Client: The target is a pyridoxamine 5'-phosphate oxidase N-terminal domain-containing protein from Actinomycetes.

Target sequence: MTGLTDDARRLAKGRNFASLTTLRADGSPTAQVMWVDCDDEHILINTEVHRLKYRHMRRDPRVAVLIIDQENPYSYAEIRGEVVEFILGPPARAHIDELSEKYFGRPYIAEQIESERVICRIRPATAPAGKTTA

Starting antibody Fv: VH: QVQLVQSGAEVKKPGASVKVSCKASGYDFTRKYIHWVRQAPGQGLEWMGRIFFGVGSTKYAPRLQDRVTMTRDTSTSTVYMELSSLRSEDTAVYYCARLEMDLRLGSVTFRYWGQGTTVTVSS VL: DVVMTQSPLSLPVTLGQPASISCKSSQSLLYSNTDNYLNWFQQRPGQSPRRLIYKASNRDSGVPDRFSGSGSGTDFTLKISRVEAEDVGVYYCMQSLEDPFTFGQGTRLEIK

Modelled complex:
Amino acid sequence: MTGLTDDARRLAKGRNFASLTTLRADGSPTAQVMWVDCDDEHILINTEVHRLKYRHMRRDPRVAVLIIDQENPYSYAEIRGEVVEFILGPPARAHIDELSEKYFGRPYIAEQIESERVICRIRPATAPAGKTTA
Amino acid sequence: QVQLVQSGAEVKKPGASVKVSCKASGYDFTRKYIHWVRQAPGQGLEWMGRIFFGVGSTKYAPRLQDRVTMTRDTSTSTVYMELSSLRSEDTAVYYCARLEMDLRLGSVTFRYWGQGTTVTVSS
Amino acid sequence: DVVMTQSPLSLPVTLGQPASISCKSSQSLLYSNTDNYLNWFQQRPGQSPRRLIYKASNRDSGVPDRFSGSGSGTDFTLKISRVEAEDVGVYYCMQSLEDPFTFGQGTRLEIK
Repeated sequence: MTGLTDDARRLAKGRNFASLTTLRADGSPTAQVMWVDCDDEHILINTEVHRLKYRHMRRDPRVAVLIIDQENPYSYAEIRGEVVEFILGPPARAHIDELSEKYFGRPYIAEQIESERVICRIRPATAPAGKTTA
Repeated sequence: QVQLVQSGAEVKKPGASVKVSCKASGYDFTRKYIHWVRQAPGQGLEWMGRIFFGVGSTKYAPRLQDRVTMTRDTSTSTVYMELSSLRSEDTAVYYCARLEMDLRLGSVTFRYWGQGTTVTVSS
Repeated sequence: DVVMTQSPLSLPVTLGQPASISCKSSQSLLYSNTDNYLNWFQQRPGQSPRRLIYKASNRDSGVPDRFSGSGSGTDFTLKISRVEAEDVGVYYCMQSLEDPFTFGQGTRLEIK
């Protein structure tokens, strides 16, 4: 019923890193390691409006997010999807504090913010479960 | 079905300490801030501080930072606010509240509140 | 911290008449020329606070349309077009732009 599987939600809510793949203007892919989160149906990525990944997603919303279980690298989820919403302002500012707590155990250091924070909400087109491949 | 249930009323003498509990239920409580806000009789709301449930990091209001301590116990899903060196002006209703982002509305608010705990400081 | 100042602090109103509450902030609550992060809460006697208005002018779910918020920057107003008996209580503005979030002193609305 939702576009996220239980495994994808578990991995996104946990202290796991994601690879976010976006498309450059020429259609070539590029990937960055990101903190990750989710709500009930979307993957959430928090970034800044000056970043190239934000510009890429504004131009072409197609993305892939790969989340690898930090405790078991054979457990992972790939979420192919599209950014359907960019959320700015205090919600994005509050969200990066929650992410910083999850990953660093403290609020995000305000002095390290270089431009407006933004939440990218990613709707899965498909949400394959993590794989054991042999 | 997030609920915040606080401990019962307390009567204390000046100089004592009080420790108020706030038990959280529902999903995602370990990934949220719990704030403490108090309300003296006939007065407005005063923010006291907050704690992040998952790792226990805290921030306190400067007026109270020398006297307030917030802790949590993840095994019981409970946060605690302790206020020491009580004075008569600490008589108040103490609330815990959970800060929520509502991404559909683009808002941040205290959506869930405990029922309040009355602390009376009298000699 | 952002200081929020309400007026009046006490507001006796005749049933069925309008009421207006002012809230001023020590700094602008307008984010990037788009939204003002000013909230209004209602606290009925013996109850916990309830949000009425978010982002200065948007009613929360289930809030009657007789409540409206307006204003921008540093000056904000909550209006009740026709006060009903159930509206008795204390009204707070709260800014949610800068940590820590801060409340006004409250306005006690009473039926005279």

Consultant: All structures and binding outcomes here are computed predictions, not measurements.

Client: Numbering each chain sequentially, with H: for heavy and L: for light, what do H:p.Arg31Tyr, H:p.Val55Arg and H:p.Val108Met do together?

Consultant: H:Arg31 lies against target Lys13, despite their like charges, and forms a salt bridge with target Asp37. H:Val55 rests on target Gly105, and H:Val108 on target Pro90, Pro91 and Ala94. Predicted binding is far weaker, so the starting design stays. The mutant cannot be placed reliably; crowding by longer side chains is only a guess.

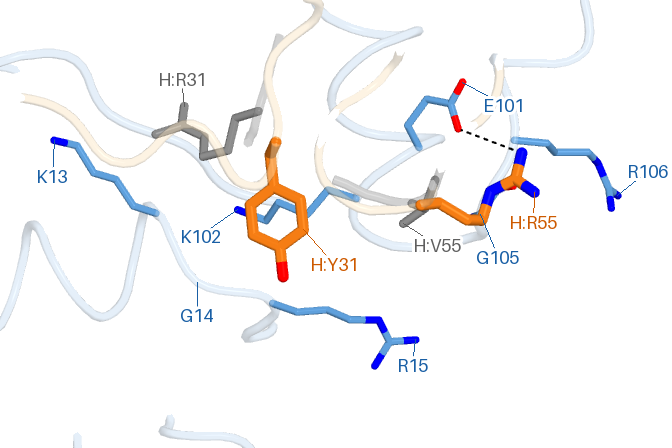
H:p.Arg31Tyr and H:p.Val55Arg near target Lys13, Glu101 and Gly105, with old side chains gray, new ones orange and target residues blue. Throughout, dashed lines are the polar contacts of just the one model drawn; a bond that most other predictions lack is treated as absent in the text.

Client: What about H:p.Met101Tyr with L:p.Ser32Lys?

Consultant: H:Met101, in CDR-H3, sits against Pro91, Ala94, His95 and Glu98 on a target helix, while L:Ser32 grazes target Glu116. The calculation strongly disfavors the pair, which is dropped. No dependable binding geometry emerges. A rigid ring may fit that helix poorly, but the lysine could also be responsible.

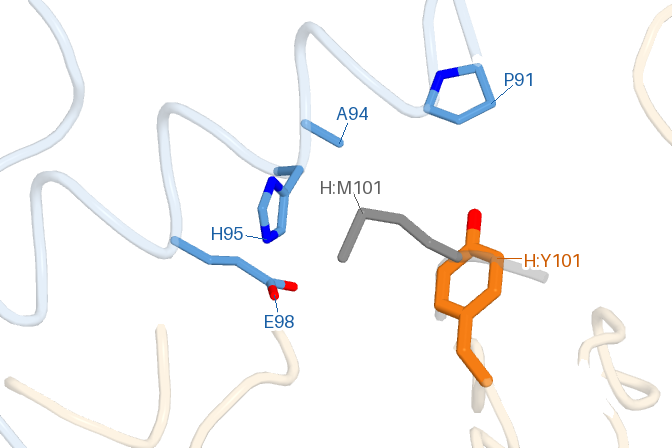
H:p.Met101Tyr laid onto the earlier pose, beside target Pro91, Ala94, His95 and Glu98.

Client: And L:p.Phe101Leu alone?

Consultant: L:Phe101, in CDR-L3, makes no lasting target contact. The mutation is predicted to be tolerated, with no clear gain, and is not kept. Leucine also stays clear of the target, which probably explains this, although L:Tyr31 gains a hydrogen bond to the backbone of target Gly89.

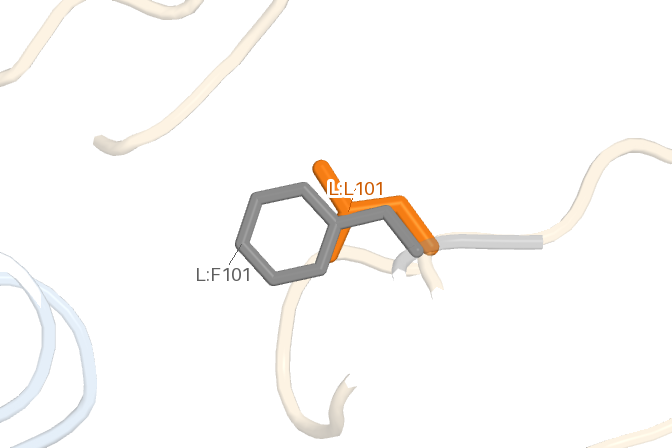
L:p.Phe101Leu, with no target residue near enough to draw.

Client: How does H:p.Val55Ser with L:p.Leu97Tyr fare?

Consultant: H:Val55, in CDR-H2, touches target Gly105, and L:Leu97 touches target Pro90. Predicted binding is much stronger, making this the best design so far. H:Ser55 keeps the glycine contact and hydrogen-bonds to target Glu101, L:Tyr97 only brushes the proline, and H:Leu103 gains contact with target Ile119. A small hydroxyl beside a carboxylate plausibly helps, though the two mutations are not separated.

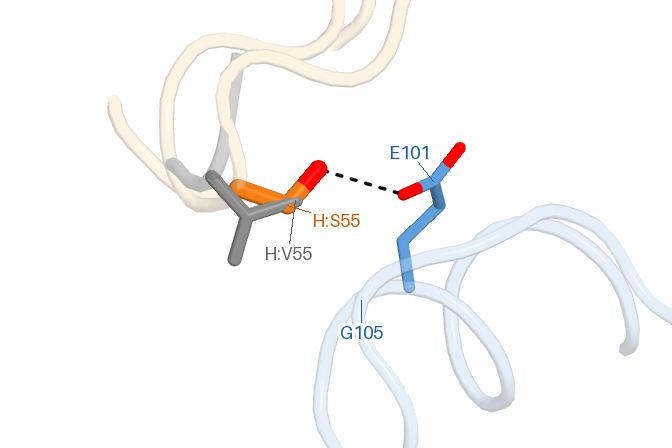
H:p.Val55Ser beside target Glu101 and Gly105.

Client: From there, what about L:p.Tyr31Phe and L:p.Tyr37Arg?

Consultant: Both sit in CDR-L1. L:Tyr31 covers target Leu88, Gly89, Pro90 and Glu116, hydrogen-bonding to the glycine backbone and the glutamate. L:Tyr37 lies on target Pro90 and Pro91. The pair is expected to hurt badly and is discarded. The mutant's placement is uncertain, but phenylalanine lacks the bonding hydroxyl and arginine lacks a ring to lay on proline, so either loss could matter.

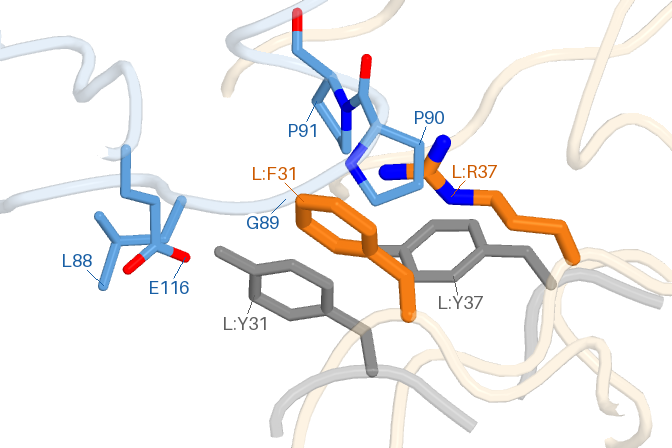
L:p.Tyr31Phe and L:p.Tyr37Arg laid onto the earlier pose, near target Gly89, Pro90, Pro91 and Glu116.

Client: What does H:p.Met101Ile do?

Consultant: In the best design so far, H:Met101 contacts target Ala94, His95 and Glu98. The mutant is far superior by the score and is carried forward. Isoleucine holds those contacts and adds target Pro91, although H:Leu103 loses target Ile119. This gain belongs to a single mutation, probably because a compact, less flexible hydrophobic side chain fits the helix well.

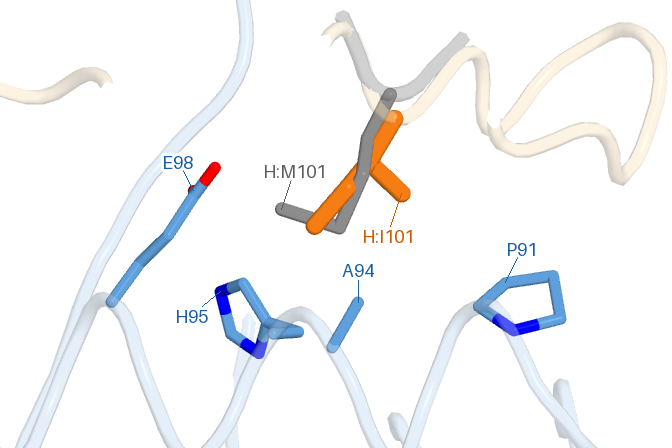
H:p.Met101Ile against target Pro91, Ala94, His95 and Glu98.

Client: And H:p.Tyr27Asp plus H:p.Ser55Tyr?

Consultant: H:Tyr27 has no persistent target contact, while H:Ser55 bonds to target Glu101 and touches target Gly105. This mutant is predicted to be very damaging and is set aside. H:Tyr55 lies against target Glu101, Lys102 and Gly105 without the hydrogen bond. Salt bridges from H:Asp28 to target Lys13 and from H:Lys32 to target Glu98 also vanish, suggesting a disturbed CDR-H1.

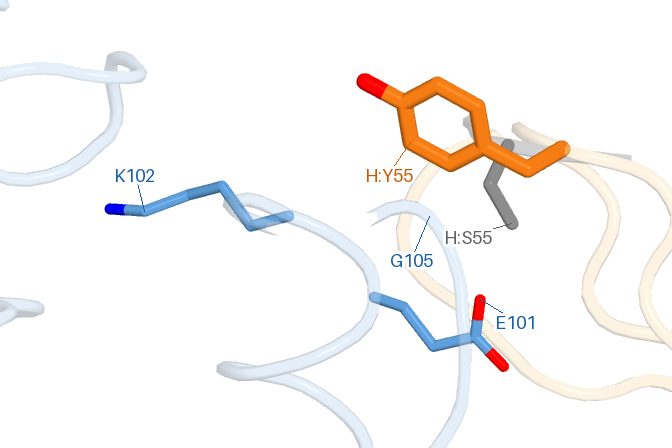
H:p.Ser55Tyr beside target Glu101, Lys102 and Gly105.

Client: How about H:p.Val108Ile?

Consultant: H:Val108, in CDR-H3, now meets target Pro91 and Ala94. Predicted binding is about the same, so valine stays. Isoleucine touches target Pro90 and Pro91 instead, apparently trading one hydrophobic contact for a comparable one.

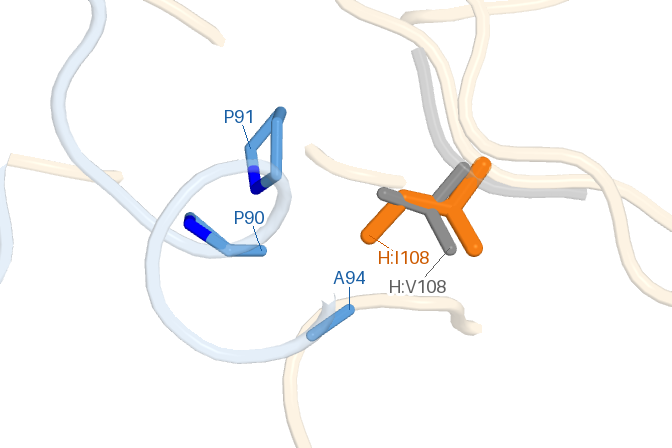
H:p.Val108Ile near target Pro90, Pro91 and Ala94.

Client: What happens with H:p.Asp28Asn, H:p.Arg31Lys and H:p.Tyr33Arg?

Consultant: In CDR-H1, H:Asp28 pairs with target Lys13 and H:Arg31 with target Asp37. H:Tyr33 lies across target Glu98 and Glu101, hydrogen-bonding to the latter. The combination is heavily disfavored by the calculation and is not adopted. H:Lys31 forms salt bridges with target Asp37 and Glu98, and H:Arg33 with target Asp97. However, H:Asn28 loses its partner, and neither H:Arg33 nor H:Ser57 bonds to target Glu101. New charge pairs seem unable to replace the original arrangement.

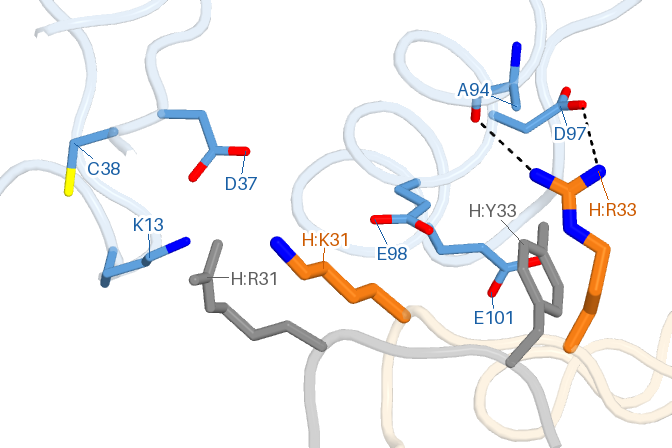
H:p.Arg31Lys and H:p.Tyr33Arg near target Lys13, Asp37, Asp97, Glu98 and Glu101.

Client: And H:p.Tyr27Asp with L:p.Tyr37Met?

Consultant: H:Tyr27 does not engage the target, whereas L:Tyr37 covers target Pro90 and Pro91. Predicted binding is much weaker, so both tyrosines remain. L:Met37 keeps only target Pro90, and the H:Asp28 and H:Lys32 salt bridges disappear again. Both mutants carrying H:Asp27 share that loss, so H:Tyr27 may support its loop's shape.

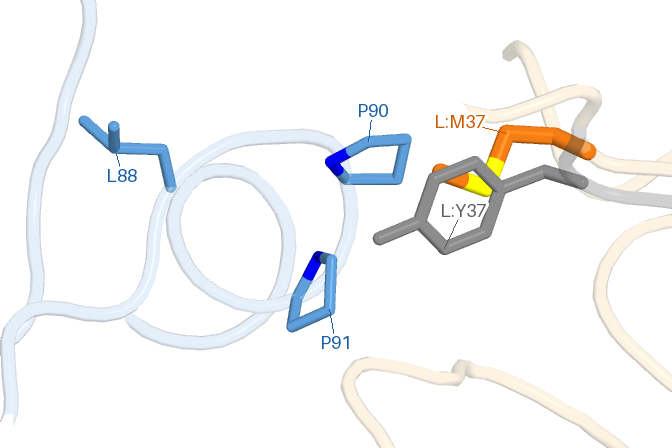
L:p.Tyr37Met beside target Leu88, Pro90 and Pro91.

Client: What about H:p.Phe53Pro, H:p.Glu100Asp and L:p.Phe101Tyr?

Consultant: These lie in CDR-H2, CDR-H3 and CDR-L3, and none of the old residues consistently touches the target. The set is predicted to be advantageous and gives the best design so far. Only L:Tyr101 reaches the target, skimming Ala94. H:Arg31 gains a hydrogen bond to the backbone of target Lys13 but nears the like charge of target Lys102, and H:Asp28 loses its salt bridge. These contacts do not clearly explain the gain.

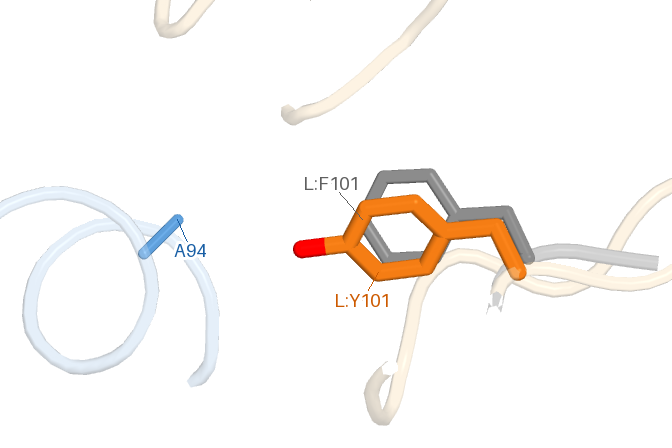
L:p.Phe101Tyr near target Ala94.

Client: What does H:p.Tyr33Val do on that background?

Consultant: H:Tyr33 still spans target Glu98 and Glu101, bonding to the latter. The mutant is far inferior by the score, so tyrosine stays. Valine makes no stable contact, H:Ser57 loses its bond to target Glu101, and H:Phe52 exchanges target Glu98 for Asp97 and Pro107. The tyrosine's reach and hydroxyl probably organize this patch.

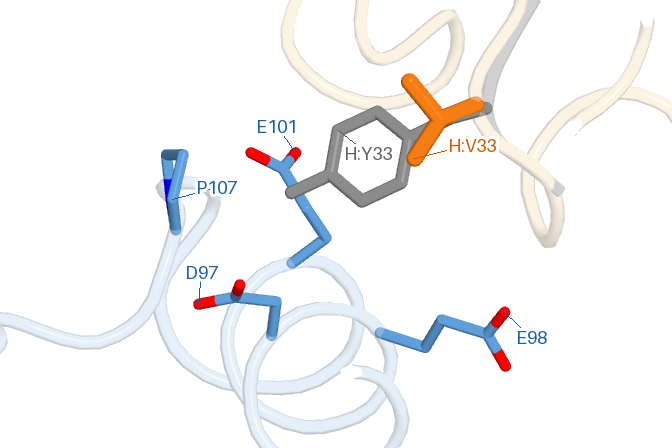
H:p.Tyr33Val near target Asp97, Glu98, Glu101 and Pro107.

Client: And H:p.Arg31Tyr, H:p.Tyr33Trp and H:p.Ser107Met?

Consultant: H:Arg31 touches target Lys13 and bonds to its backbone, H:Tyr33 holds the same glutamates, and H:Ser107 grazes target Pro91. Together the mutations are expected to hurt, and they are left out. H:Tyr31 keeps the backbone bond, and H:Met107 remains peripheral. H:Trp33 covers target Asp97, Glu98 and Glu101 without the hydrogen bond, while H:Val108 loses its hold on the helix. Either loss could contribute.

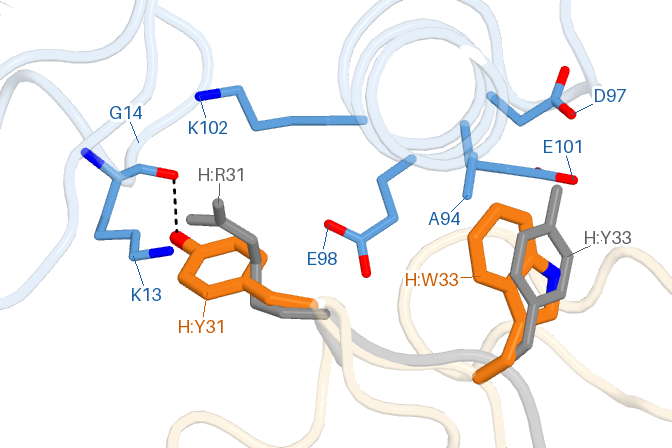
H:p.Arg31Tyr and H:p.Tyr33Trp near target Lys13, Asp97, Glu98, Glu101 and Lys102.

Client: How about H:p.Arg31Asn with L:p.Tyr97Leu?

Consultant: H:Arg31 contacts target Lys13 and sits near target Lys102, while L:Tyr97 brushes target Pro90. The calculation has no real preference, so neither mutation is kept. H:Asn31 and L:Leu97 make only glancing contacts, and L:Ser32 gains a hydrogen bond to target Glu116. Relief of charge repulsion may offset the lost arginine contacts. The result also hints that H:Ser55 matters more than L:Tyr97 in their joint gain.

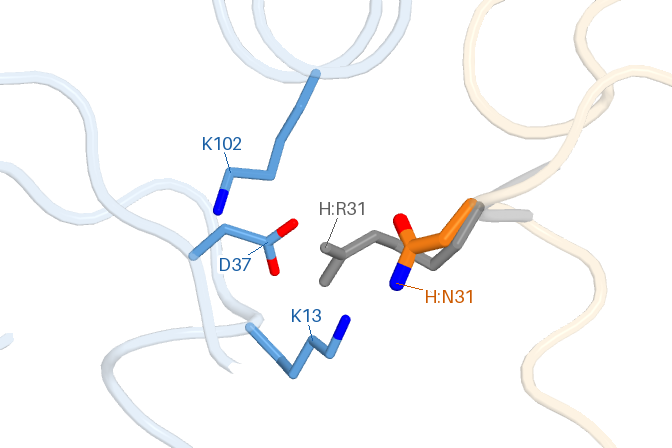
H:p.Arg31Asn near target Lys13, Asp37 and Lys102.

Client: Which design is best overall?

Consultant: It carries H:p.Phe53Pro, H:p.Val55Ser, H:p.Glu100Asp, H:p.Met101Ile, L:p.Leu97Tyr and L:p.Phe101Tyr. Its predicted binding is far stronger than the starting design's, and its interface is modelled with confidence.

Its sequence: VH: QVQLVQSGAEVKKPGASVKVSCKASGYDFTRKYIHWVRQAPGQGLEWMGRIFPGSGSTKYAPRLQDRVTMTRDTSTSTVYMELSSLRSEDTAVYYCARLDIDLRLGSVTFRYWGQGTTVTVSS VL: DVVMTQSPLSLPVTLGQPASISCKSSQSLLYSNTDNYLNWFQQRPGQSPRRLIYKASNRDSGVPDRFSGSGSGTDFTLKISRVEAEDVGVYYCMQSYEDPYTFGQGTRLEIK

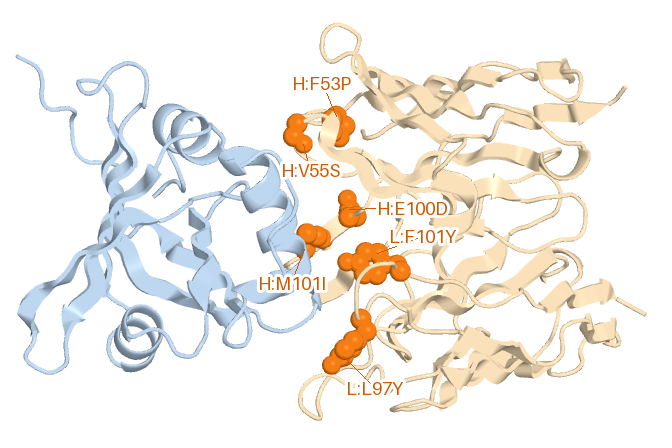
The whole final complex, with the target pale blue, the binder pale orange and side chains that differ from the start as orange spheres.

Client: What does this target want from a binder?

Consultant: The predictions favor compact hydrophobic side chains on the target helix around Pro91 and Ala94: isoleucine at H:101 and valine or isoleucine at H:108. Nearby, H:Leu103 covers target Leu44, Ile87 and Ile119. They favor hydroxyls around target Glu101, from H:Tyr33, H:Ser55 and H:Ser57, with H:Phe52 alongside and H:Lys32 pairing with target Glu98. They also favor keeping L:Tyr31 and L:Tyr37 around target Pro90.

The clearest thing to avoid is shrinking H:Tyr33 to valine. On evidence from combined mutations only, the predictions also disfavor bulky residues at H:55, tyrosine at H:101, aspartate at H:27 and replacing the CDR-L1 tyrosines.